# Mutating a nanobody against a GIY-YIG nuclease family protein

The target was a GIY-YIG nuclease family protein from Alphaproteobacteria, possibly a single domain of it.

Target sequence: MDRQERKAAVAAYKERKPAWGVYAIICAATGEAWVGSSLRVDTQKNRIWFELGLGKSPHAALQAAWNQHGGSVFRFEELERLREDFPELERDDELKKRQALWQSRLQASAV

Starting nanobody (VHH): QVQLQESGGGLVQPGGSLRLSCAASGTVSSLFRYGWYRQAPGKERELVASIFVTGSTYYAESVEGRFTISRDNVKNTLYLQMNSLKPEDTAMYYCRDYVSGSWGQGTQVTVSS

Co-folded model of the target and the binder:
Amino acid sequence: MDRQERKAAVAAYKERKPAWGVYAIICAATGEAWVGSSLRVDTQKNRIWFELGLGKSPHAALQAAWNQHGGSVFRFEELERLREDFPELERDDELKKRQALWQSRLQASAV
Amino acid sequence: QVQLQESGGGLVQPGGSLRLSCAASGTVSSLFRYGWYRQAPGKERELVASIFVTGSTYYAESVEGRFTISRDNVKNTLYLQMNSLKPEDTAMYYCRDYVSGSWGQGTQVTVSS
Repeated sequence: MDRQERKAAVAAYKERKPAWGVYAIICAATGEAWVGSSLRVDTQKNRIWFELGLGKSPHAALQAAWNQHGGSVFRFEELERLREDFPELERDDELKKRQALWQSRLQASAV
Repeated sequence: QVQLQESGGGLVQPGGSLRLSCAASGTVSSLFRYGWYRQAPGKERELVASIFVTGSTYYAESVEGRFTISRDNVKNTLYLQMNSLKPEDTAMYYCRDYVSGSWGQGTQVTVSS
């Protein structure tokens, strides 16, 4: 990759819209749920599914449920997003707050 | 805390339809995660369908395209529309609230020619 192509790739990455949000992972077989937050909720599923498929999730209970029931019964659900113009300085605290609210509503573990 | 009561089961011929209902009462905040399970004689209880707070649904492969789960959050009622019923659908059907972990007492569905 030449220098100009690398600069353009970095610029395009910086210009993409925010996808700050809260998500759930659900095992349909048991009803167990896990809630997390992400700065890229639009691509978060791909990363999580890849780790689970390799047996490399950092979340032992999630990995165990995946191994036991199979990935086909697992769902990834975006629960909400912060608005596009949400202040960046307030982002982390707001995501933490919304994640905690969704964990309580769903009686879900954190991820 | 949450009490669940199923209804709508019965005896039906193959190819027939039934609609099951599950009324939730008690300390119900909303229908966040609910599902229908079934248990045939001599078998373990198995998930049939579930519905998540987002409206997203899951169906077991054996019922996909024939069964439809839905809910009414005003009435706190979960439904299972069962079409094109087969003898292998014969079972006790239970609803479950995943948030409380509560189960209903079940409603019998018998599909017999």

The site combined strand residues (Ala24, Ile26, Gly31, Arg75, Glu77, Leu79), a loop from Ala28 to Thr30, and a helix bearing Trp102, Arg105 and Leu106, followed by Gln107. Mutations refer to the nanobody, numbered sequentially, and each variant was built on the running best, initially the starting design. All structures and binding effects here came from a prediction model, and none was measured.

## 1. F32K/V53L/T54H

Phe32 in CDR1 packed against target Arg105 and Leu106. In CDR2, Val53 touched target Trp102 and Thr54 hydrogen-bonded to target Glu77. For this variant, predicted binding was far worse, with no reliable placement on the target. Lysine may have been repelled by Arg105, or the larger CDR2 residues crowded, but the causes could not be separated.

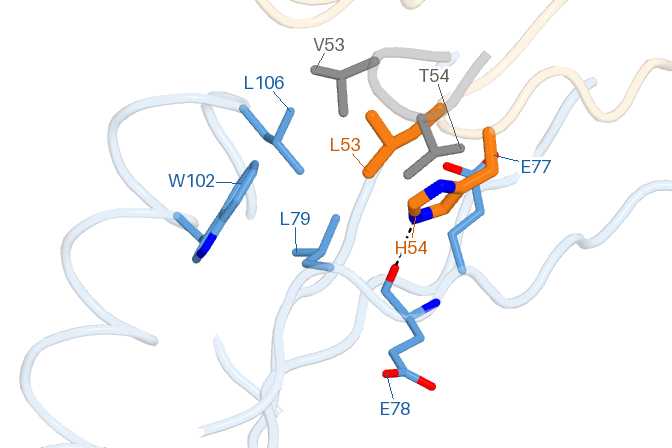
V53L and T54H near target Glu77, Trp102 and Leu106, with old side chains gray, new ones orange and target residues blue. Dashes in these pictures mark polar contacts in a single prediction; the description keeps to bonds found in a majority of the models.

## 2. Y58M

Tyr58 in CDR2 lay against target Ala28 and Val73. With methionine there, expected binding was weaker than the running best's. Met58 kept Ala28 but exchanged Val73 for Arg75. A flexible chain probably covered this patch less well than a flat ring.

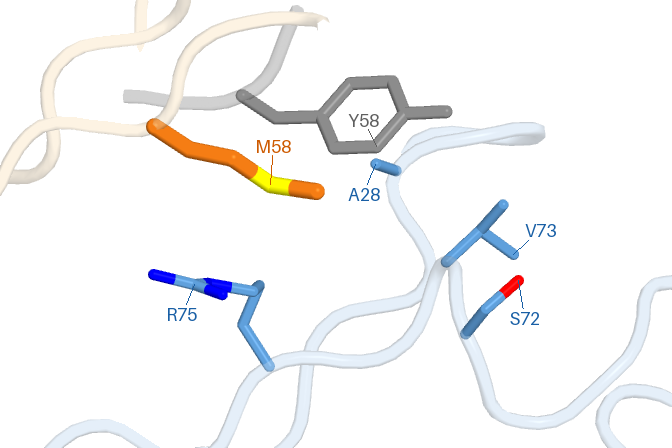
Y58M beside target Ala28, Val73 and Arg75.

## 3. F52Y

Phe52 in CDR2 nestled among target Ala24, Ile26, Glu77, Leu79 and Leu106. With F52Y, modelled binding weakened sharply, and no trustworthy pose emerged. This largely nonpolar pocket probably had little room for a hydroxyl, which is also costly to bury without a partner.

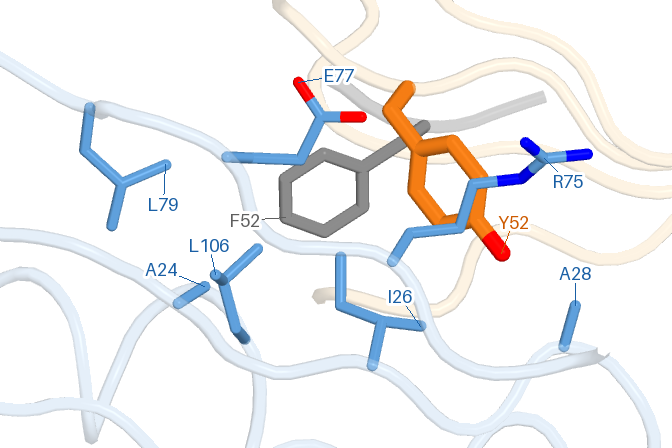
F52Y among target Ala24, Ile26, Leu79 and Leu106.

## 4. F32Y/F52Y/Y98W

Phe32 contacted target Arg105 and Leu106, Phe52 filled its pocket, and Tyr98 in CDR3 rested on target Gly31. Predicted engagement fell far below the running best's, and the complex could not be modelled confidently. F52Y alone had done the same, so little could be learned about the other mutations.

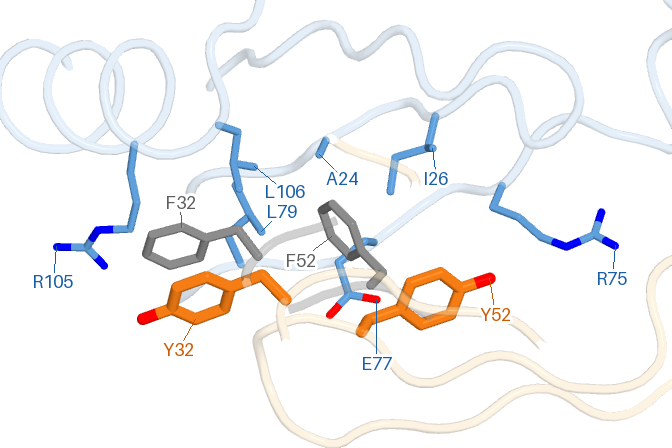
F52Y and F32Y near target Ile26, Leu79, Arg105 and Leu106.

## 5. Y98Q/V99T

Tyr98 touched target Gly31, while its neighbor Val99 packed against target Leu106 and Gln107. When Y98Q/V99T was introduced, predicted binding improved, and both mutations were carried forward. The new residues kept the same partners, so contacts did not explain the gain. Polar side chains may have suited this edge of the site.

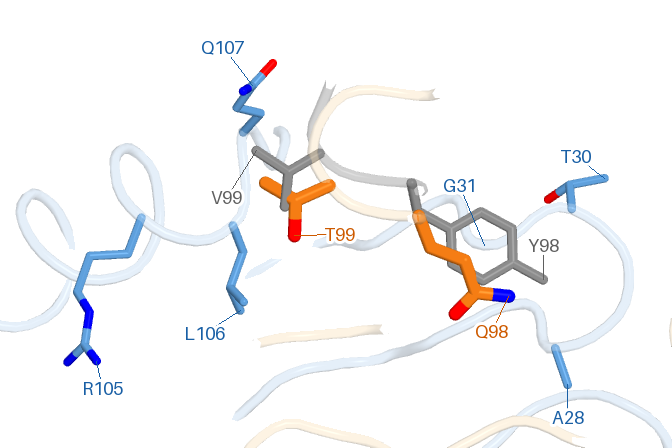
Y98Q and V99T beside target Gly31, Leu106 and Gln107.

## 6. F32Y

In the new running best, Phe32 packed against target Arg105. For the F32Y variant, the interface was predicted to bind about as well, and the mutation was not kept. Tyr32 also reached target Leu106, as did the nanobody's Arg33. The hydroxyl seemed tolerated, but the extra packing brought no clear benefit.

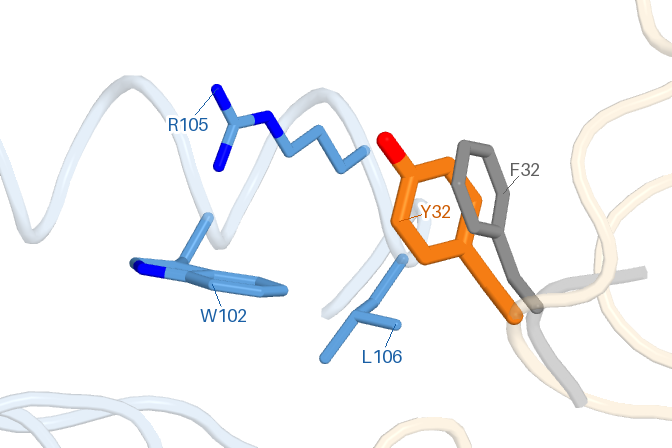
F32Y beside target Trp102, Arg105 and Leu106.

## 7. F32L/Y58S

Phe32 leaned on target Arg105, and Tyr58 now covered target Ala28 and Arg75. Expected binding for this variant was much weaker than the running best's. Leu32 still touched Arg105, while Ser58 hydrogen-bonded to Arg75 but lost Ala28. The new bond apparently could not offset the removal of both rings, whose separate costs were unknown.

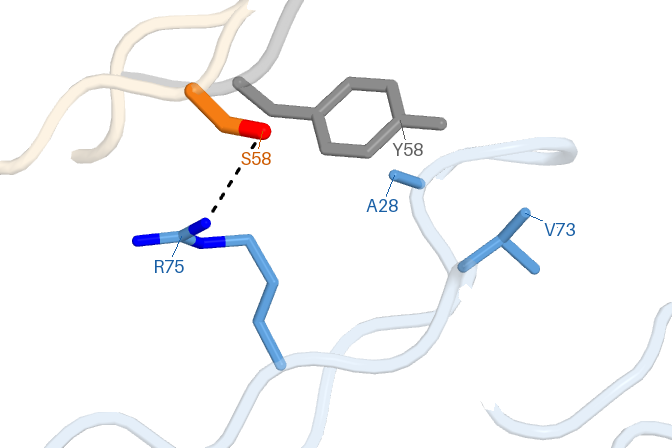
Y58S near target Ala28, Val73 and Arg75.

## 8. S56D

Ser56 in CDR2 hydrogen-bonded to target Glu77. With S56D, computed binding dropped steeply, leaving no dependable pose. Aspartate would ordinarily be unable to donate that bond, and its negative charge probably repelled the glutamate.

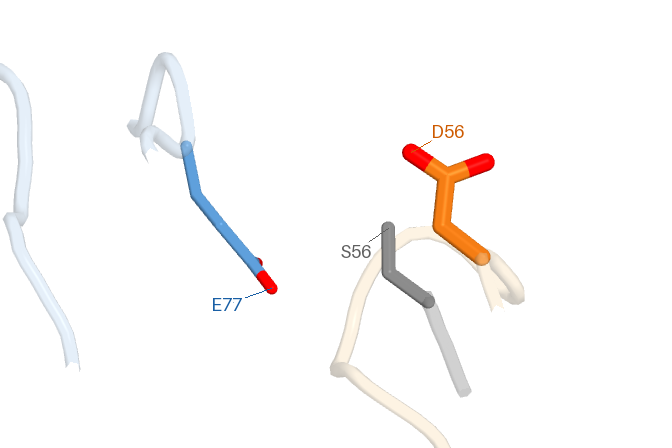
S56D next to target Glu77.

## 9. Y58F

Tyr58 packed against target Ala28 and Arg75. Y58F raised predicted engagement and became the running best. Phe58 kept both partners and added target Val73. Without the hydroxyl, the ring may have settled more closely onto this patch.

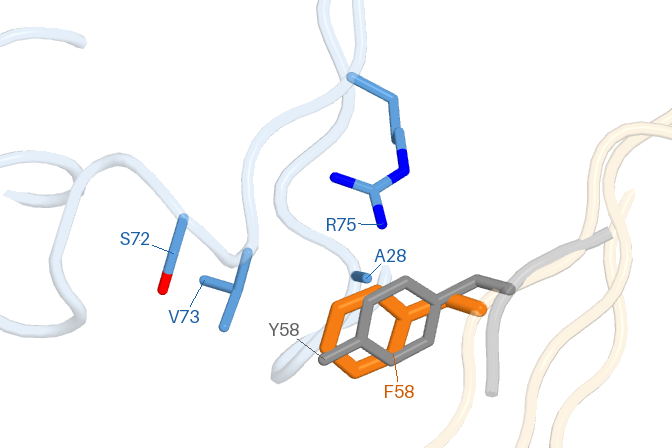
Y58F against target Ala28, Val73 and Arg75.

## 10. T99A

Thr99 contacted target Leu106 and Gln107. When T99A was introduced, modelled binding declined. Ala99 retained only Gln107, although the nanobody's Val53 picked up Leu106. Position 99 probably needed more than a methyl group to engage the helix end.

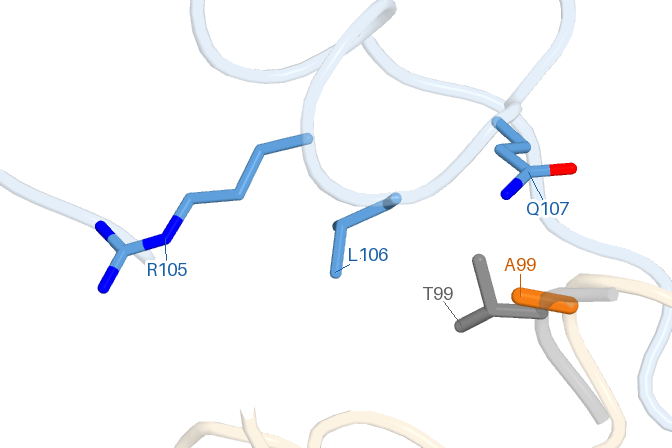
T99A near target Leu106 and Gln107.

## 11. F58Y/T99A

Phe58 covered target Ala28, Val73 and Arg75, and Thr99 touched target Leu106 and Gln107. For this variant, the interface was predicted to bind far worse. Tyr58 lost Val73 and Ala99 lost Leu106, while the nanobody's Arg33 and Val53 gained target Ala33 and Leu106, respectively. Each substitution had been unfavorable in a single-residue comparison, so their costs plausibly added up.

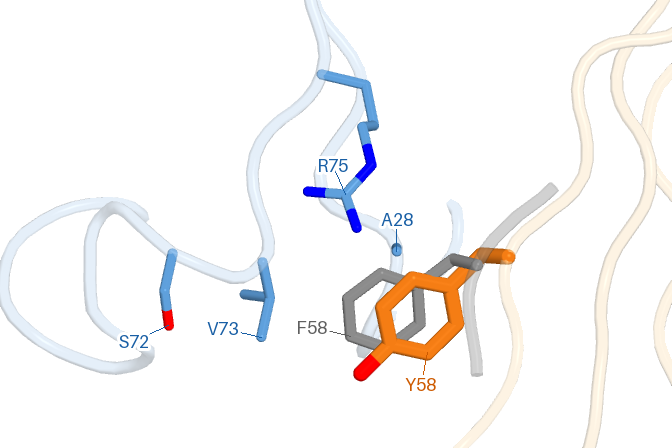
F58Y beside target Ala28, Val73 and Arg75.

## 12. S56V

Ser56 offered its hydroxyl to target Glu77. With valine there, expected binding was far weaker than the running best's, and the pose was uncertain. Valine is uncharged, so repulsion could not explain both substitutions at this position. Their shared defect was probably the loss of a small hydrogen-bond donor.

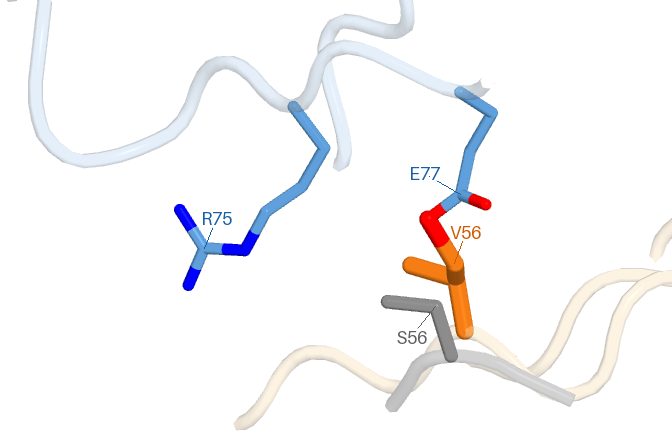
S56V near target Arg75 and Glu77.

## 13. R33N/G101N

Arg33 in CDR1 hydrogen-bonded to the backbone of target Gly31 and Leu106, whereas Gly101 in CDR3 had no lasting contact. With R33N/G101N, predicted binding improved, and both were kept. Asn33 retained only the Gly31 bond and Asn101 made no consistent contact, so the contacts left the gain unexplained. Neither mutation was tested alone.

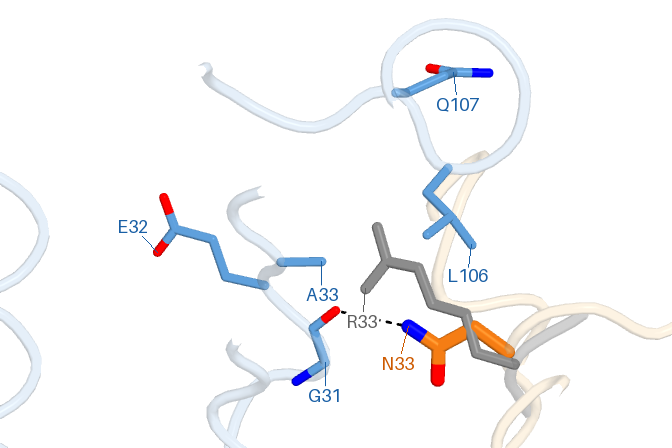
R33N near target Gly31, Ala33 and Leu106.

## 14. F32M

Phe32 rested on target Arg105 and Leu106. Modelled engagement with F32M was comparable to the running best's, so phenylalanine stayed. Met32 kept both partners, suggesting that a sizable nonpolar side chain could serve here without being aromatic.

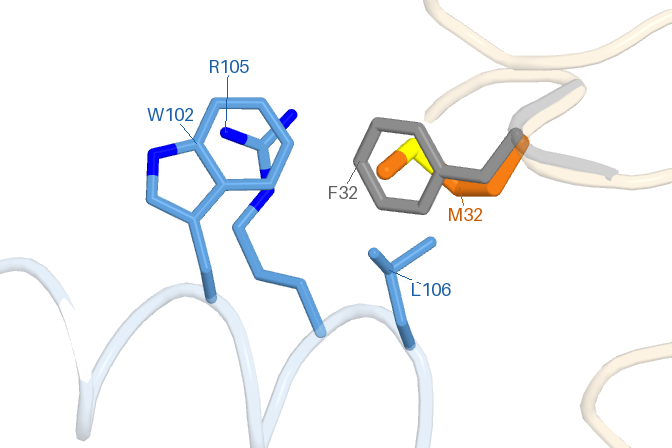
F32M against target Arg105 and Leu106.

## 15. F32Y/F58Y/T99S

On the target, Phe32 touched Arg105 and Leu106; Phe58 touched Ala28, Val73 and Arg75; and Thr99 touched Leu106 and Gln107. When these mutations were introduced, predicted binding improved, and all were carried forward.

Tyr32 added packing on Trp102 and a hydrogen bond to Arg105. Ser99 kept its partners and hydrogen-bonded to the Leu106 backbone, while Tyr58 retained only Ala28. Earlier, F32Y had been neutral and phenylalanine preferred at 58, so the gain may have come from T99S or from the combination.

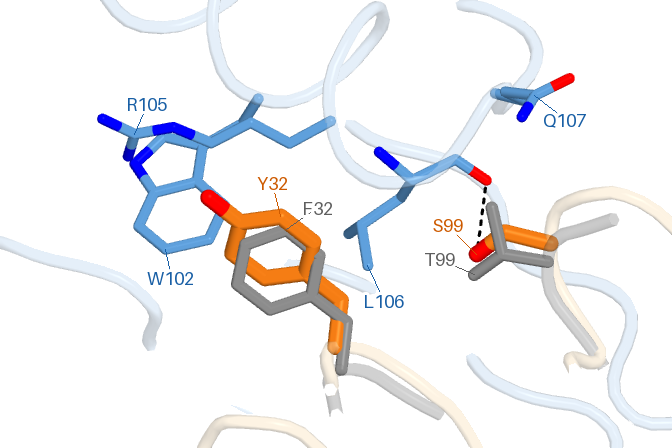
F32Y and T99S around target Trp102, Arg105, Leu106 and Gln107.

## 16. Y32D/Y58W/R96N

Tyr32 engaged target Trp102, Arg105 and Leu106, Tyr58 touched target Ala28, and Arg96 in CDR3 hydrogen-bonded to the backbone of target Thr30. For this variant, the interface was predicted to bind worse.

Asp32 formed a salt bridge with Arg105 but lost Trp102 and Leu106, Trp58 added Arg75, and Asn96 lost Thr30. The nanobody's Ser30 and Ser56 gained hydrogen bonds to target Arg105 and Arg75, respectively, while Thr54 stopped packing on target Glu77. The new interactions apparently did not repay the lost packing and backbone bond.

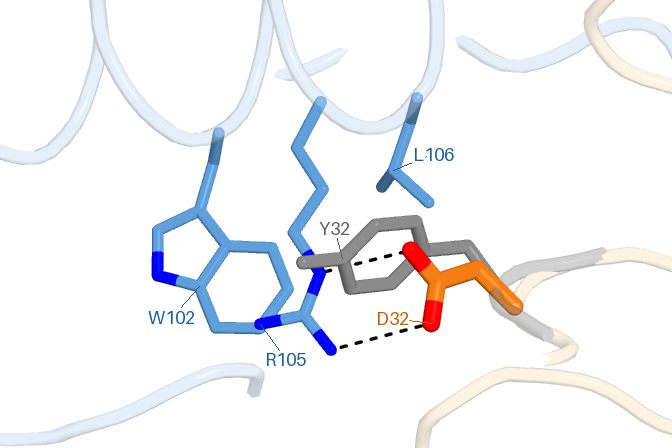
Y32D beside target Trp102, Arg105 and Leu106.

## 17. R96N/S100Y

Arg96 bonded to the backbone of target Thr30, and Ser100 only grazed target Gln107. Expected binding for R96N/S100Y was weaker than the running best's. Tyr100 packed on Gln107 and hydrogen-bonded to the backbone of target Ser104, and framework Leu47 gained target Ala29. Asn96 again lost Thr30, probably being too short to reach. That loss was a plausible cause, although R96N was never isolated.

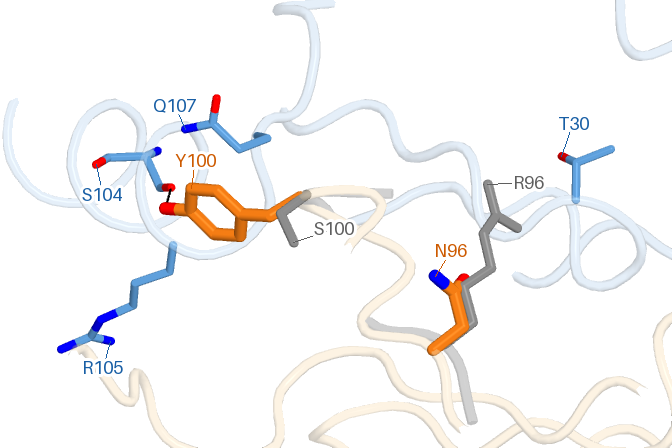
R96N and S100Y near target Thr30, Ser104 and Gln107.

## The resulting design

Variant 15 was the best overall, carrying F32Y/R33N/Y98Q/V99S/G101N relative to the start. Its predicted binding was far better than the starting design's, and its interface was modelled confidently.

Final sequence: QVQLQESGGGLVQPGGSLRLSCAASGTVSSLYNYGWYRQAPGKERELVASIFVTGSTYYAESVEGRFTISRDNVKNTLYLQMNSLKPEDTAMYYCRDQSSNSWGQGTQVTVSS

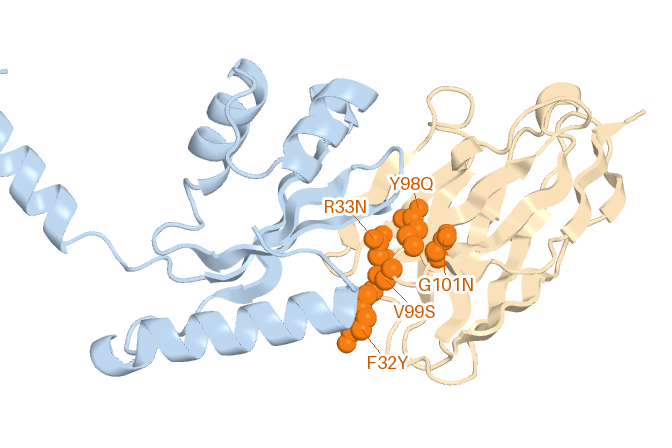
The final complex, with the target pale blue, the nanobody pale orange and side chains differing from the start as orange spheres.

## What this target wants

The predictions favored a nonpolar core flanked by hydrogen bonds. In CDR2, that meant Phe52 in the target's pocket around Ile26, Leu79 and Leu106, Val53 against target Trp102, and small hydroxyl-bearing residues at 54 and 56 facing target Glu77. Position 58 did best with a ring over target Ala28: phenylalanine won the direct comparison, although the best design carried tyrosine.

In CDR1, the predictions favored a sizable uncharged residue at 32 against the target's helix, with Asn33 bonding to the backbone of target Gly31. In CDR3, they favored Arg96 reaching target Thr30, Gln98 beside target Gly31, and serine or threonine at 99 against target Leu106 and Gln107.

The clearest things to avoid were tyrosine at 52, aspartate or valine at 56, methionine at 58 and alanine at 99. Charged residues at 32 and asparagine at 96 were also suspect, though tested only alongside other mutations.